# Side-chain swaps in a minibinder against a cyclic di-GMP-binding protein

An isoleucine near the C-terminal end of the target stood out in this site, with its branched side chain nestled against the binder's last helix and its backbone held by a hydrogen bond. The target was a cyclic diguanosine monophosphate-binding protein from Psychromonas, or possibly one domain of it, and the binder was a four-helix design of 74 residues. The structures were computed rather than measured, and every verdict on binding was a prediction drawn from the modeled interface.

Target sequence: MSERRKFSRISFSGHCYLSEKVDTQETQWNSELLDISLNGALIKRPDQWQDHDNKALQFNLKFENSDVELRIKSVVCHQEKTCLGIKFIALSLESISHIKRLVQLNLADESLLNREISQLINIDPE

Starting binder: SPLTLGSVALQALELLKERGLDEEAEEMARRYIEAIKEEDPEERVRTFVSSMRIVFKDHRKLLRRFLEAVLAQQ

Predicted structure:
Amino acid sequence: MSERRKFSRISFSGHCYLSEKVDTQETQWNSELLDISLNGALIKRPDQWQDHDNKALQFNLKFENSDVELRIKSVVCHQEKTCLGIKFIALSLESISHIKRLVQLNLADESLLNREISQLINIDPE
Amino acid sequence: SPLTLGSVALQALELLKERGLDEEAEEMARRYIEAIKEEDPEERVRTFVSSMRIVFKDHRKLLRRFLEAVLAQQ
């Protein structure tokens, strides 16, 4: 039986925010984590977000039932109507460990995804 | 590293933006958000993969090369 990962307690309902520090001022944009990998994250577009050109920001994620907080230097690489794509610039060893654990919760999706992508490549005409 | 819907979606978004396909990138993001609402993992994955096929309908060679690269990461 394919095990459905209950990643929703962390990735789908996890609160996160982007922050930008200019001189002494810090601006924050609250959001919800949609997905995360070692390369980046997908988040809901914050309510007050105005599109930015390739700006270095911090991605911040605090787990609800934990004292763990990730603070990751990032850029916003995709700005869509409903979501933002976040690319991580630098990860600490602690951040890598925590992200790997989050990604591991999606192992059932990995097997299914490999199968469906392989089938699409083999069937779809060029 | 593990392959997830979010990791593939983010890479697809990066690719679409690199190619100047901004409308396709927005559609990909919208379809991803709808797909992850599906609680059944098999249906969620099939919906997402079908969405990629639809979003890239005019860029089939690009999609094939992208998907081959994604699988090669394994």

Each trial altered the parent sequence, meaning the best design up to that point, and was judged against it.

## Trial 1: L13E

The swap L13E, in binder helix 1, reduced predicted binding. Leu13 had rested against the target's His78. The variant could not be placed reliably on the target, so its contacts were unknown. A carboxylate was plausibly a poor substitute for the nonpolar surface that leucine had offered the histidine ring.

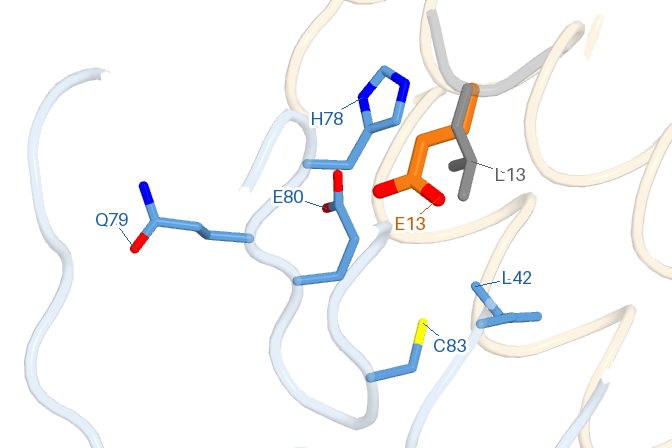
L13E, with the variant laid onto the parent's pose, showing the old side chain in gray, the new one in orange, and target residues including Leu42, His78 and Glu80 in blue. The close-ups each come from a single predicted structure, whose polar contacts are dashed; only those that persist from model to model count as bonds in the text.

## Trial 2: L10N and R60K

Together, L10N in helix 1 and R60K in helix 4 were predicted to be neutral. Leu10 had only grazed the target's Gly40, Ala41, His78 and Gly85, whereas the amide of Asn10 formed a hydrogen bond with His78. Arg60 had brushed the target's Pro125, and Lys60 found no lasting partner. The new bond may only have repaid the cost of taking polar groups out of water. Neither swap was kept.

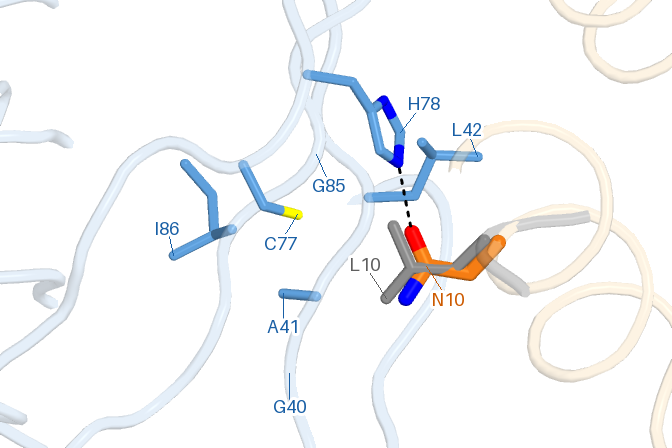
L10N with target residues including Gly40, Ala41, His78 and Gly85.

## Trial 3: E42I

Predicted binding was unchanged by E42I in helix 3. Glu42 had lain against the target's Leu112 and formed a salt bridge with its Arg115, while Ile42 retained just the leucine contact. Either the ion pair was worth little, as is common on wet protein surfaces, or the added nonpolar surface made up for it.

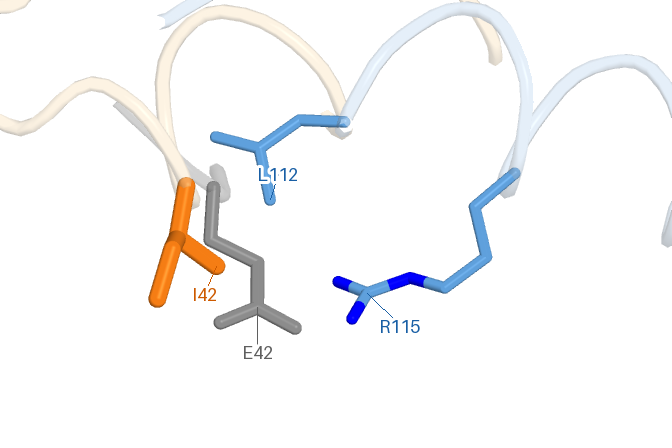
E42I with the target's Leu112 and Arg115.

## Trial 4: I36V

The helix 2 swap I36V was predicted to be neutral. Ile36 had packed against the target's Phe12 and Leu34. Valine, shorter by one carbon, lost that packing and merely skimmed the target's Arg9, which suggested that these hydrophobic contacts had contributed little from this position.

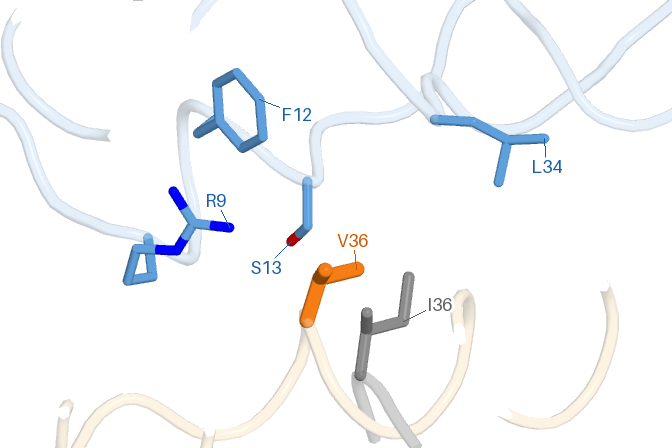
I36V with the target's Arg9, Phe12, Ser13 and Leu34.

## Trial 5: A25M

With A25M in helix 2, predicted affinity was far lower. Ala25 had made only glancing contact with the target's Glu80, and no dependable binding geometry emerged for the variant. A small residue can matter because of the room it leaves, so methionine may have crowded the interface or the binder's own helices. The contacts alone did not explain so large a loss.

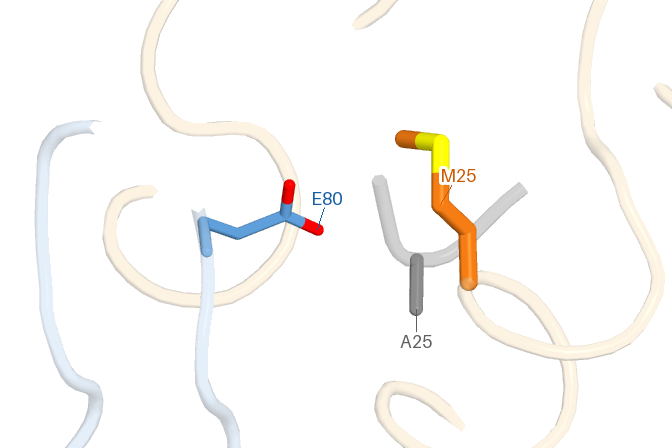
A25M with the target's Glu80.

## Trial 6: L13Y

Placing tyrosine in helix 1 through L13Y was expected to hurt binding. What became of the leucine's contact with the target's His78 was unclear, because the variant's position was uncertain. Since both a charged side chain and a large aromatic one had fared worse here, the spot seemed to suit a nonpolar residue of moderate size.

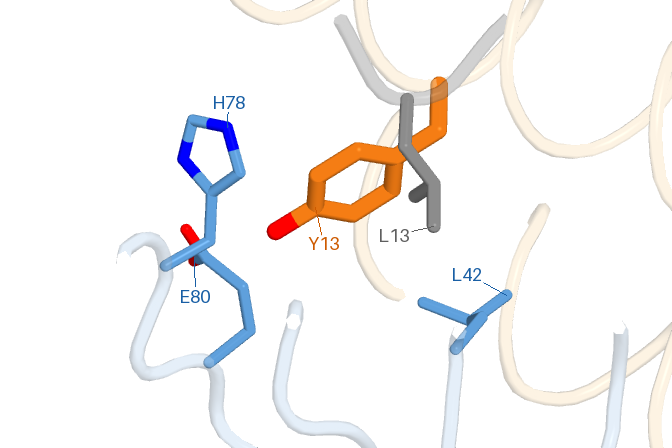
L13Y with the target's Leu42, His78 and Glu80.

## Trial 7: T4G

T4G, in the loop leading into helix 1, was predicted to destabilize the complex. Thr4 had leaned on the target's Asn106, and the glycine variant gave no trustworthy pose. Glycine both removes the side chain and loosens the backbone, and either effect could have unsettled this end of the binder.

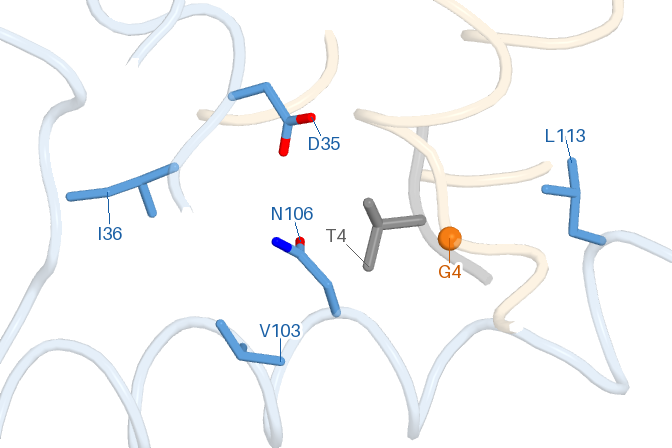
T4G with target residues including Val103, Asn106 and Leu113.

## Trial 8: L13Y and A25D

The pairing of L13Y in helix 1 with A25D in helix 2 was predicted to be deleterious. In the parent sequence, Leu13 had met the target's His78 and Ala25 had just reached its Glu80. The variant's contacts could not be assigned. Aspartate might have been repelled by that glutamate, but L13Y had lowered predicted binding by itself, so A25D could not be blamed separately.

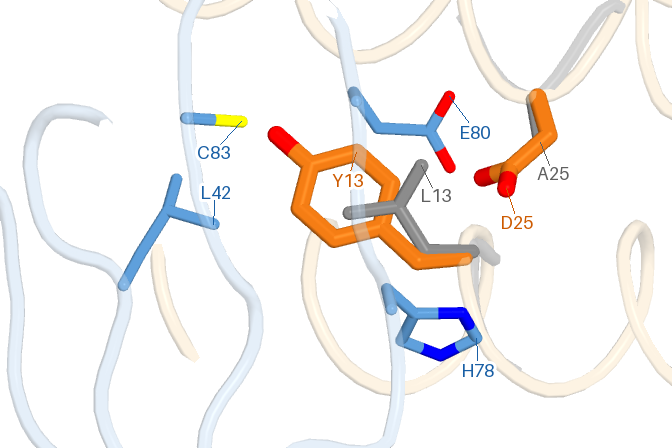
L13Y and A25D laid onto the parent's pose, with the target's Leu42, His78, Glu80 and Cys83.

## Trial 9: T4F and R64Y

Predicted binding was reduced when T4F in the N-terminal loop was combined with R64Y in helix 4. Thr4 had contacted the target's Asn106. Arg64 had lain along the target's Ile121 and Glu126, donating a hydrogen bond to the backbone of the first and forming a salt bridge with the second. Tyrosine cannot supply that charge, but with simultaneous swaps and no reliable pose, the cause remained open.

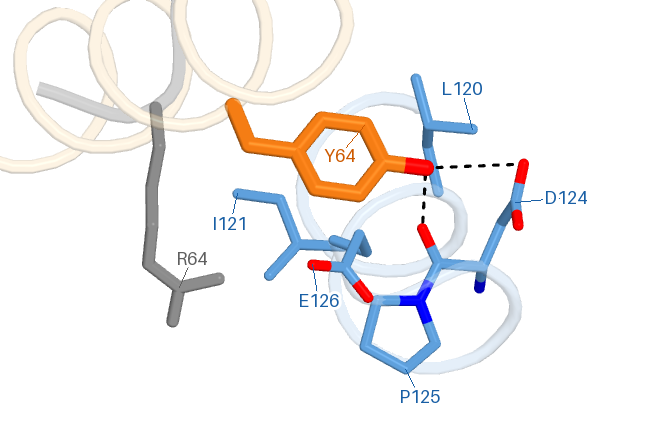
R64Y with target residues including Ile121, Asp124 and Glu126.

## Trial 10: L10Y, L13N, E26R and E42Q

A variant carrying L10Y and L13N in helix 1, E26R in helix 2 and E42Q in helix 3 had lower predicted affinity. Glu26 had sat close to the like charge of the target's Glu80, but also against its Lys81, so arginine may have exchanged one repulsion for another. Gln42 lacked the charge that had paired with the target's Arg115, and Tyr10 added bulk at a lightly engaged position. Losing Leu13 fitted the earlier pattern, although the uncertain pose left every explanation tentative. The starting binder remained the parent sequence.

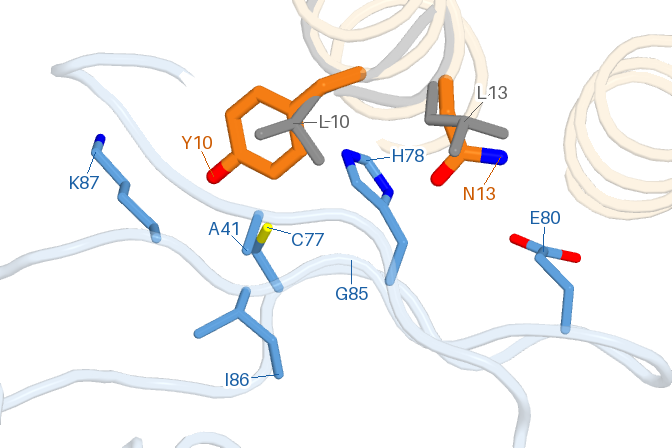
L10Y and L13N laid onto the parent's pose, with target residues including Ala41, His78, Glu80 and Gly85.

## Trial 11: K17E, A29Q, R30E and I36K

K17E in helix 1, together with A29Q, R30E and I36K in helix 2, improved predicted binding. Lys17 had scarcely reached the target's His78 and Glu80, whereas Glu17 formed a hydrogen bond with its Thr82. Ala29 had rested on the target's Glu80, while the longer Gln29 lay against Leu34 and Lys44 and bonded to the backbone of Thr82. Glu30 had no steady partner, where Arg30 had brushed that same threonine. Lys36 kept the isoleucine's contact with the target's Phe12, gave up Leu34 and bonded to the backbone of the target's Leu33.

Elsewhere, binder Leu10 came against target Asp35 and binder Asp22 paired with target Lys81, while binder Arg53 lost its salt bridge to target Asp124. Loops often expose unpaired polar groups, so the new bonds around the target's Thr82 were a plausible source of the gain, though no swap was tested alone. All four were carried forward.

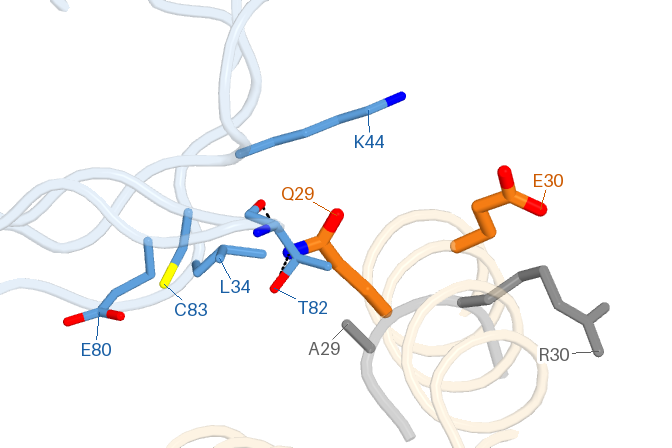
A29Q and R30E with target residues including Leu34, Lys44, Glu80 and Thr82.

## Trial 12: L10R

In helix 1, L10R was predicted to stabilize the complex. Leu10 had been packing against the target's Asp35 and Leu42. Arg10 retained the Leu42 contact, and the salt bridge from binder Arg53 to target Asp124 returned. Arginine has a nonpolar stem and a positive tip, which may have suited a leucine neighbored by an aspartate, although no salt bridge to Asp35 appeared in this model. The swap joined the parent sequence.

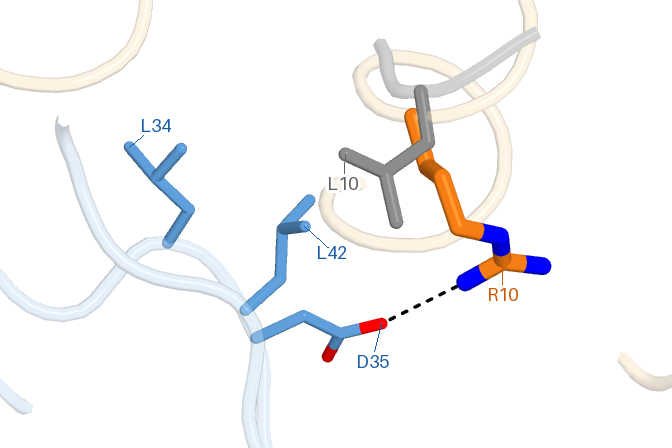
L10R with the target's Leu34, Asp35 and Leu42.

## Trial 13: I33L and R46K

Two conservative swaps, I33L in helix 2 and R46K in helix 3, were predicted to be beneficial. Binder Leu33 touched the target's Glu32 and Leu34, just as isoleucine had. Lys46 stayed near the like charge of the target's Arg115 but now also lay against Glu116, while binder Glu42 lost its packing with target Leu112. A better fit at either position was possible, but these modest changes did not clearly explain the gain. Both swaps were kept.

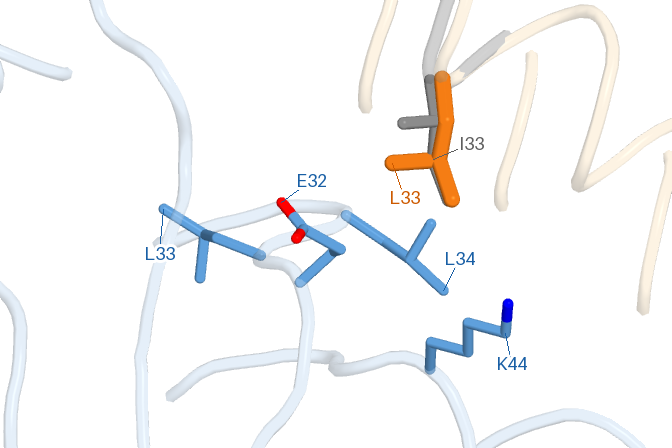
I33L with the target's Glu32, Leu33, Leu34 and Lys44.

## Trial 14: L5H, D22Y, E26Q and E39M

Combining L5H in helix 1, D22Y and E26Q in helix 2, and E39M in the following loop greatly reduced predicted binding. Leu5 had packed against the target's Leu113, and Asp22 had formed a salt bridge with its Lys81. Glu26 and Glu39 had only grazed the target's Thr82 and Ser8, respectively. Losing the leucine pairing or the ion pair seemed the likeliest cause, but the variant had no credible pose in which to check either.

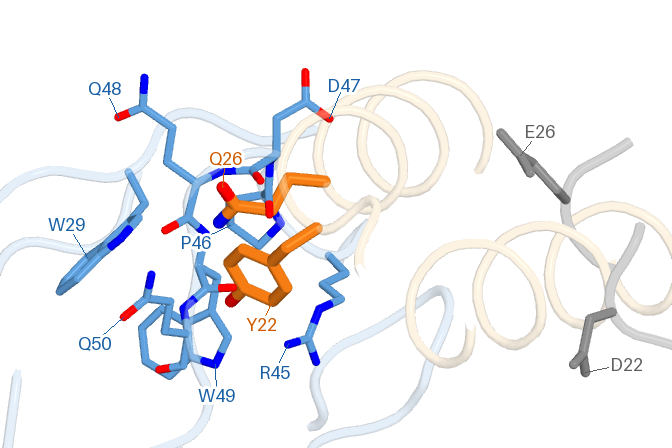
D22Y and E26Q laid onto the parent's pose, with target residues including Trp29, Arg45, Asp47 and Trp49.

## Trial 15: A9L

Predicted affinity was higher with A9L in helix 1. Ala9 had made no consistent contact, whereas Leu9 reached the target's Leu34, probably shielding more of that nonpolar strand residue from water. The surrounding interface shifted too. Binder Ala25 settled against target Thr82, and binder Gln29 gained a further hydrogen bond to that threonine while leaving target Lys44. Binder Lys36 lost its bond to target Leu33, and binder Phe48 drew away from target Leu113. A9L entered the parent sequence.

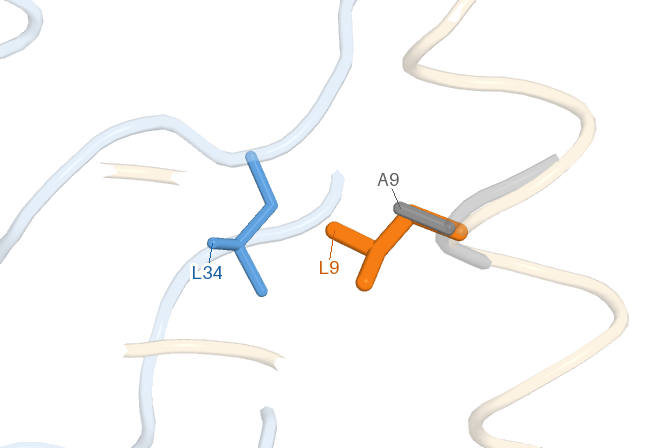
A9L with the target's Leu34.

## Trial 16: E26D and E39D

Shortening two acidic side chains, through E26D in helix 2 and E39D in the next loop, left predicted binding unchanged. Asp26 rested on the target's Thr82 as glutamate had, and Asp39 gave up only a faint contact with its Ser8. Binder Leu71 gained packing against target Ile121. Side-chain length appeared to matter little at these positions, and neither swap was retained.

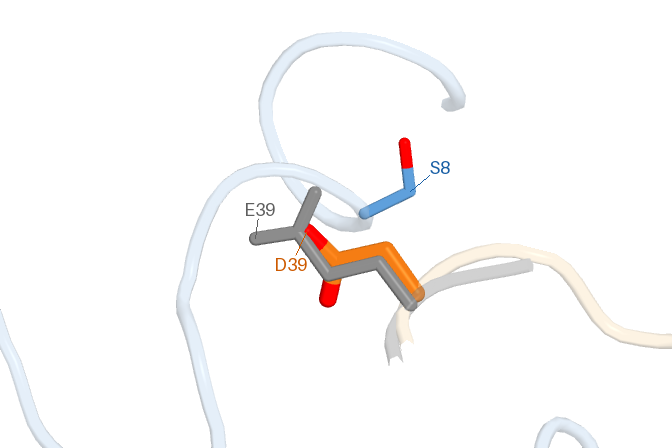
E39D with the target's Ser8.

## Trial 17: E17Q and L63F

E17Q in helix 1 and L63F in helix 4 were jointly expected neither to help nor to hurt. Gln17 removed the like-charge encounter with the target's Glu80 and packed against it, kept the hydrogen bond to Thr82, and added one to that residue's backbone. Phe63 pressed against the target's Leu120, which Leu63 had hardly reached, and binder Arg64 gained contact with target Glu126. Why these richer contacts brought no predicted gain was unclear, and the parent sequence stood.

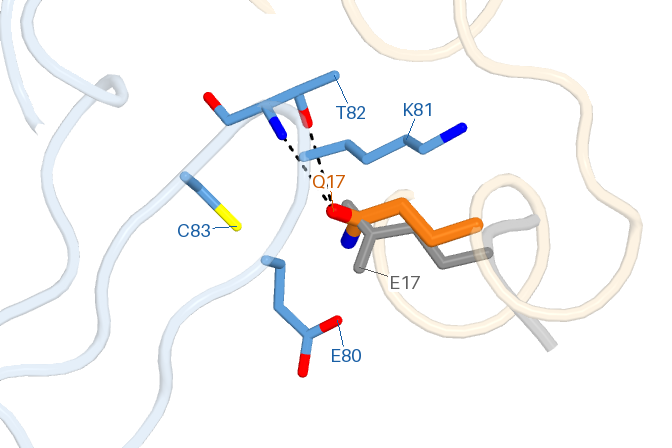
E17Q with the target's Glu80, Lys81, Thr82 and Cys83.

## The resulting design

The best design came from trial 15 and carried A9L, L10R, K17E, A29Q, R30E, I33L, I36K and R46K. Its predicted affinity was far higher than that of the starting binder, and its interface was modeled with confidence.

Final binder: SPLTLGSVLRQALELLEERGLDEEAEEMQERYLEAKKEEDPEERVKTFVSSMRIVFKDHRKLLRRFLEAVLAQQ

Some contacts in this model had been absent when the swaps first entered. Binder Arg10 formed a salt bridge with target Asp35, binder Glu30 paired with target Lys44, and binder Lys36 hydrogen-bonded to target Asn106.

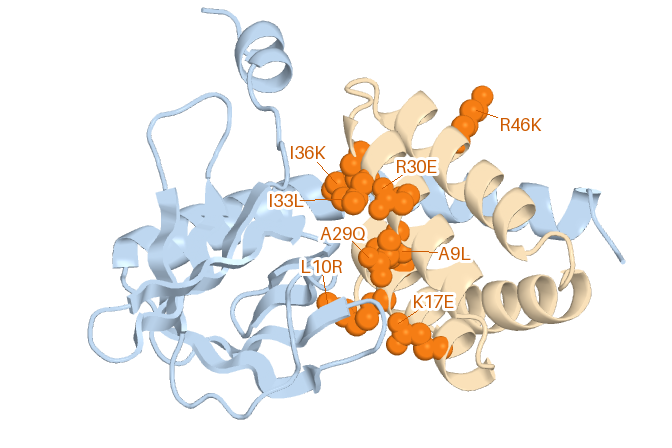
The whole final complex, with the target in pale blue, the binder in pale orange, and side chains that differ from the start as orange spheres.

## What this target wanted from a binder

The predictions favored a largely nonpolar face against the target's helical stretch from Leu112 to Ile121, supplied by binder Leu3, Leu5, Val45, Val49, Leu67 and Leu71. At its edges, binder Arg44 paired with target Asp109 and binder Arg64 held the backbone of target Ile121. These roles rested on modeled contacts, since none of those binder residues was swapped alone.

On the target's strands, single swaps supported leucine at binder position 9, against Leu34, and arginine at position 10, beside Leu42 and Asp35. Binder Tyr32 and Leu33 added further cover over Leu34. At the target's Lys81 and Thr82 loop, the favored designs offered polar partners: an acid at position 22, glutamine at 29, and a hydrogen-bonding residue at 17.

The predictions argued for keeping leucine at binder position 13, threonine at 4 and a small side chain at 25. They disfavored glutamate or tyrosine at 13, glycine at 4 and, most strongly, methionine at 25. Conservative changes at 26, 36 and 39, and isoleucine at 42, were tolerated, while extra contacts alone did not guarantee higher predicted affinity.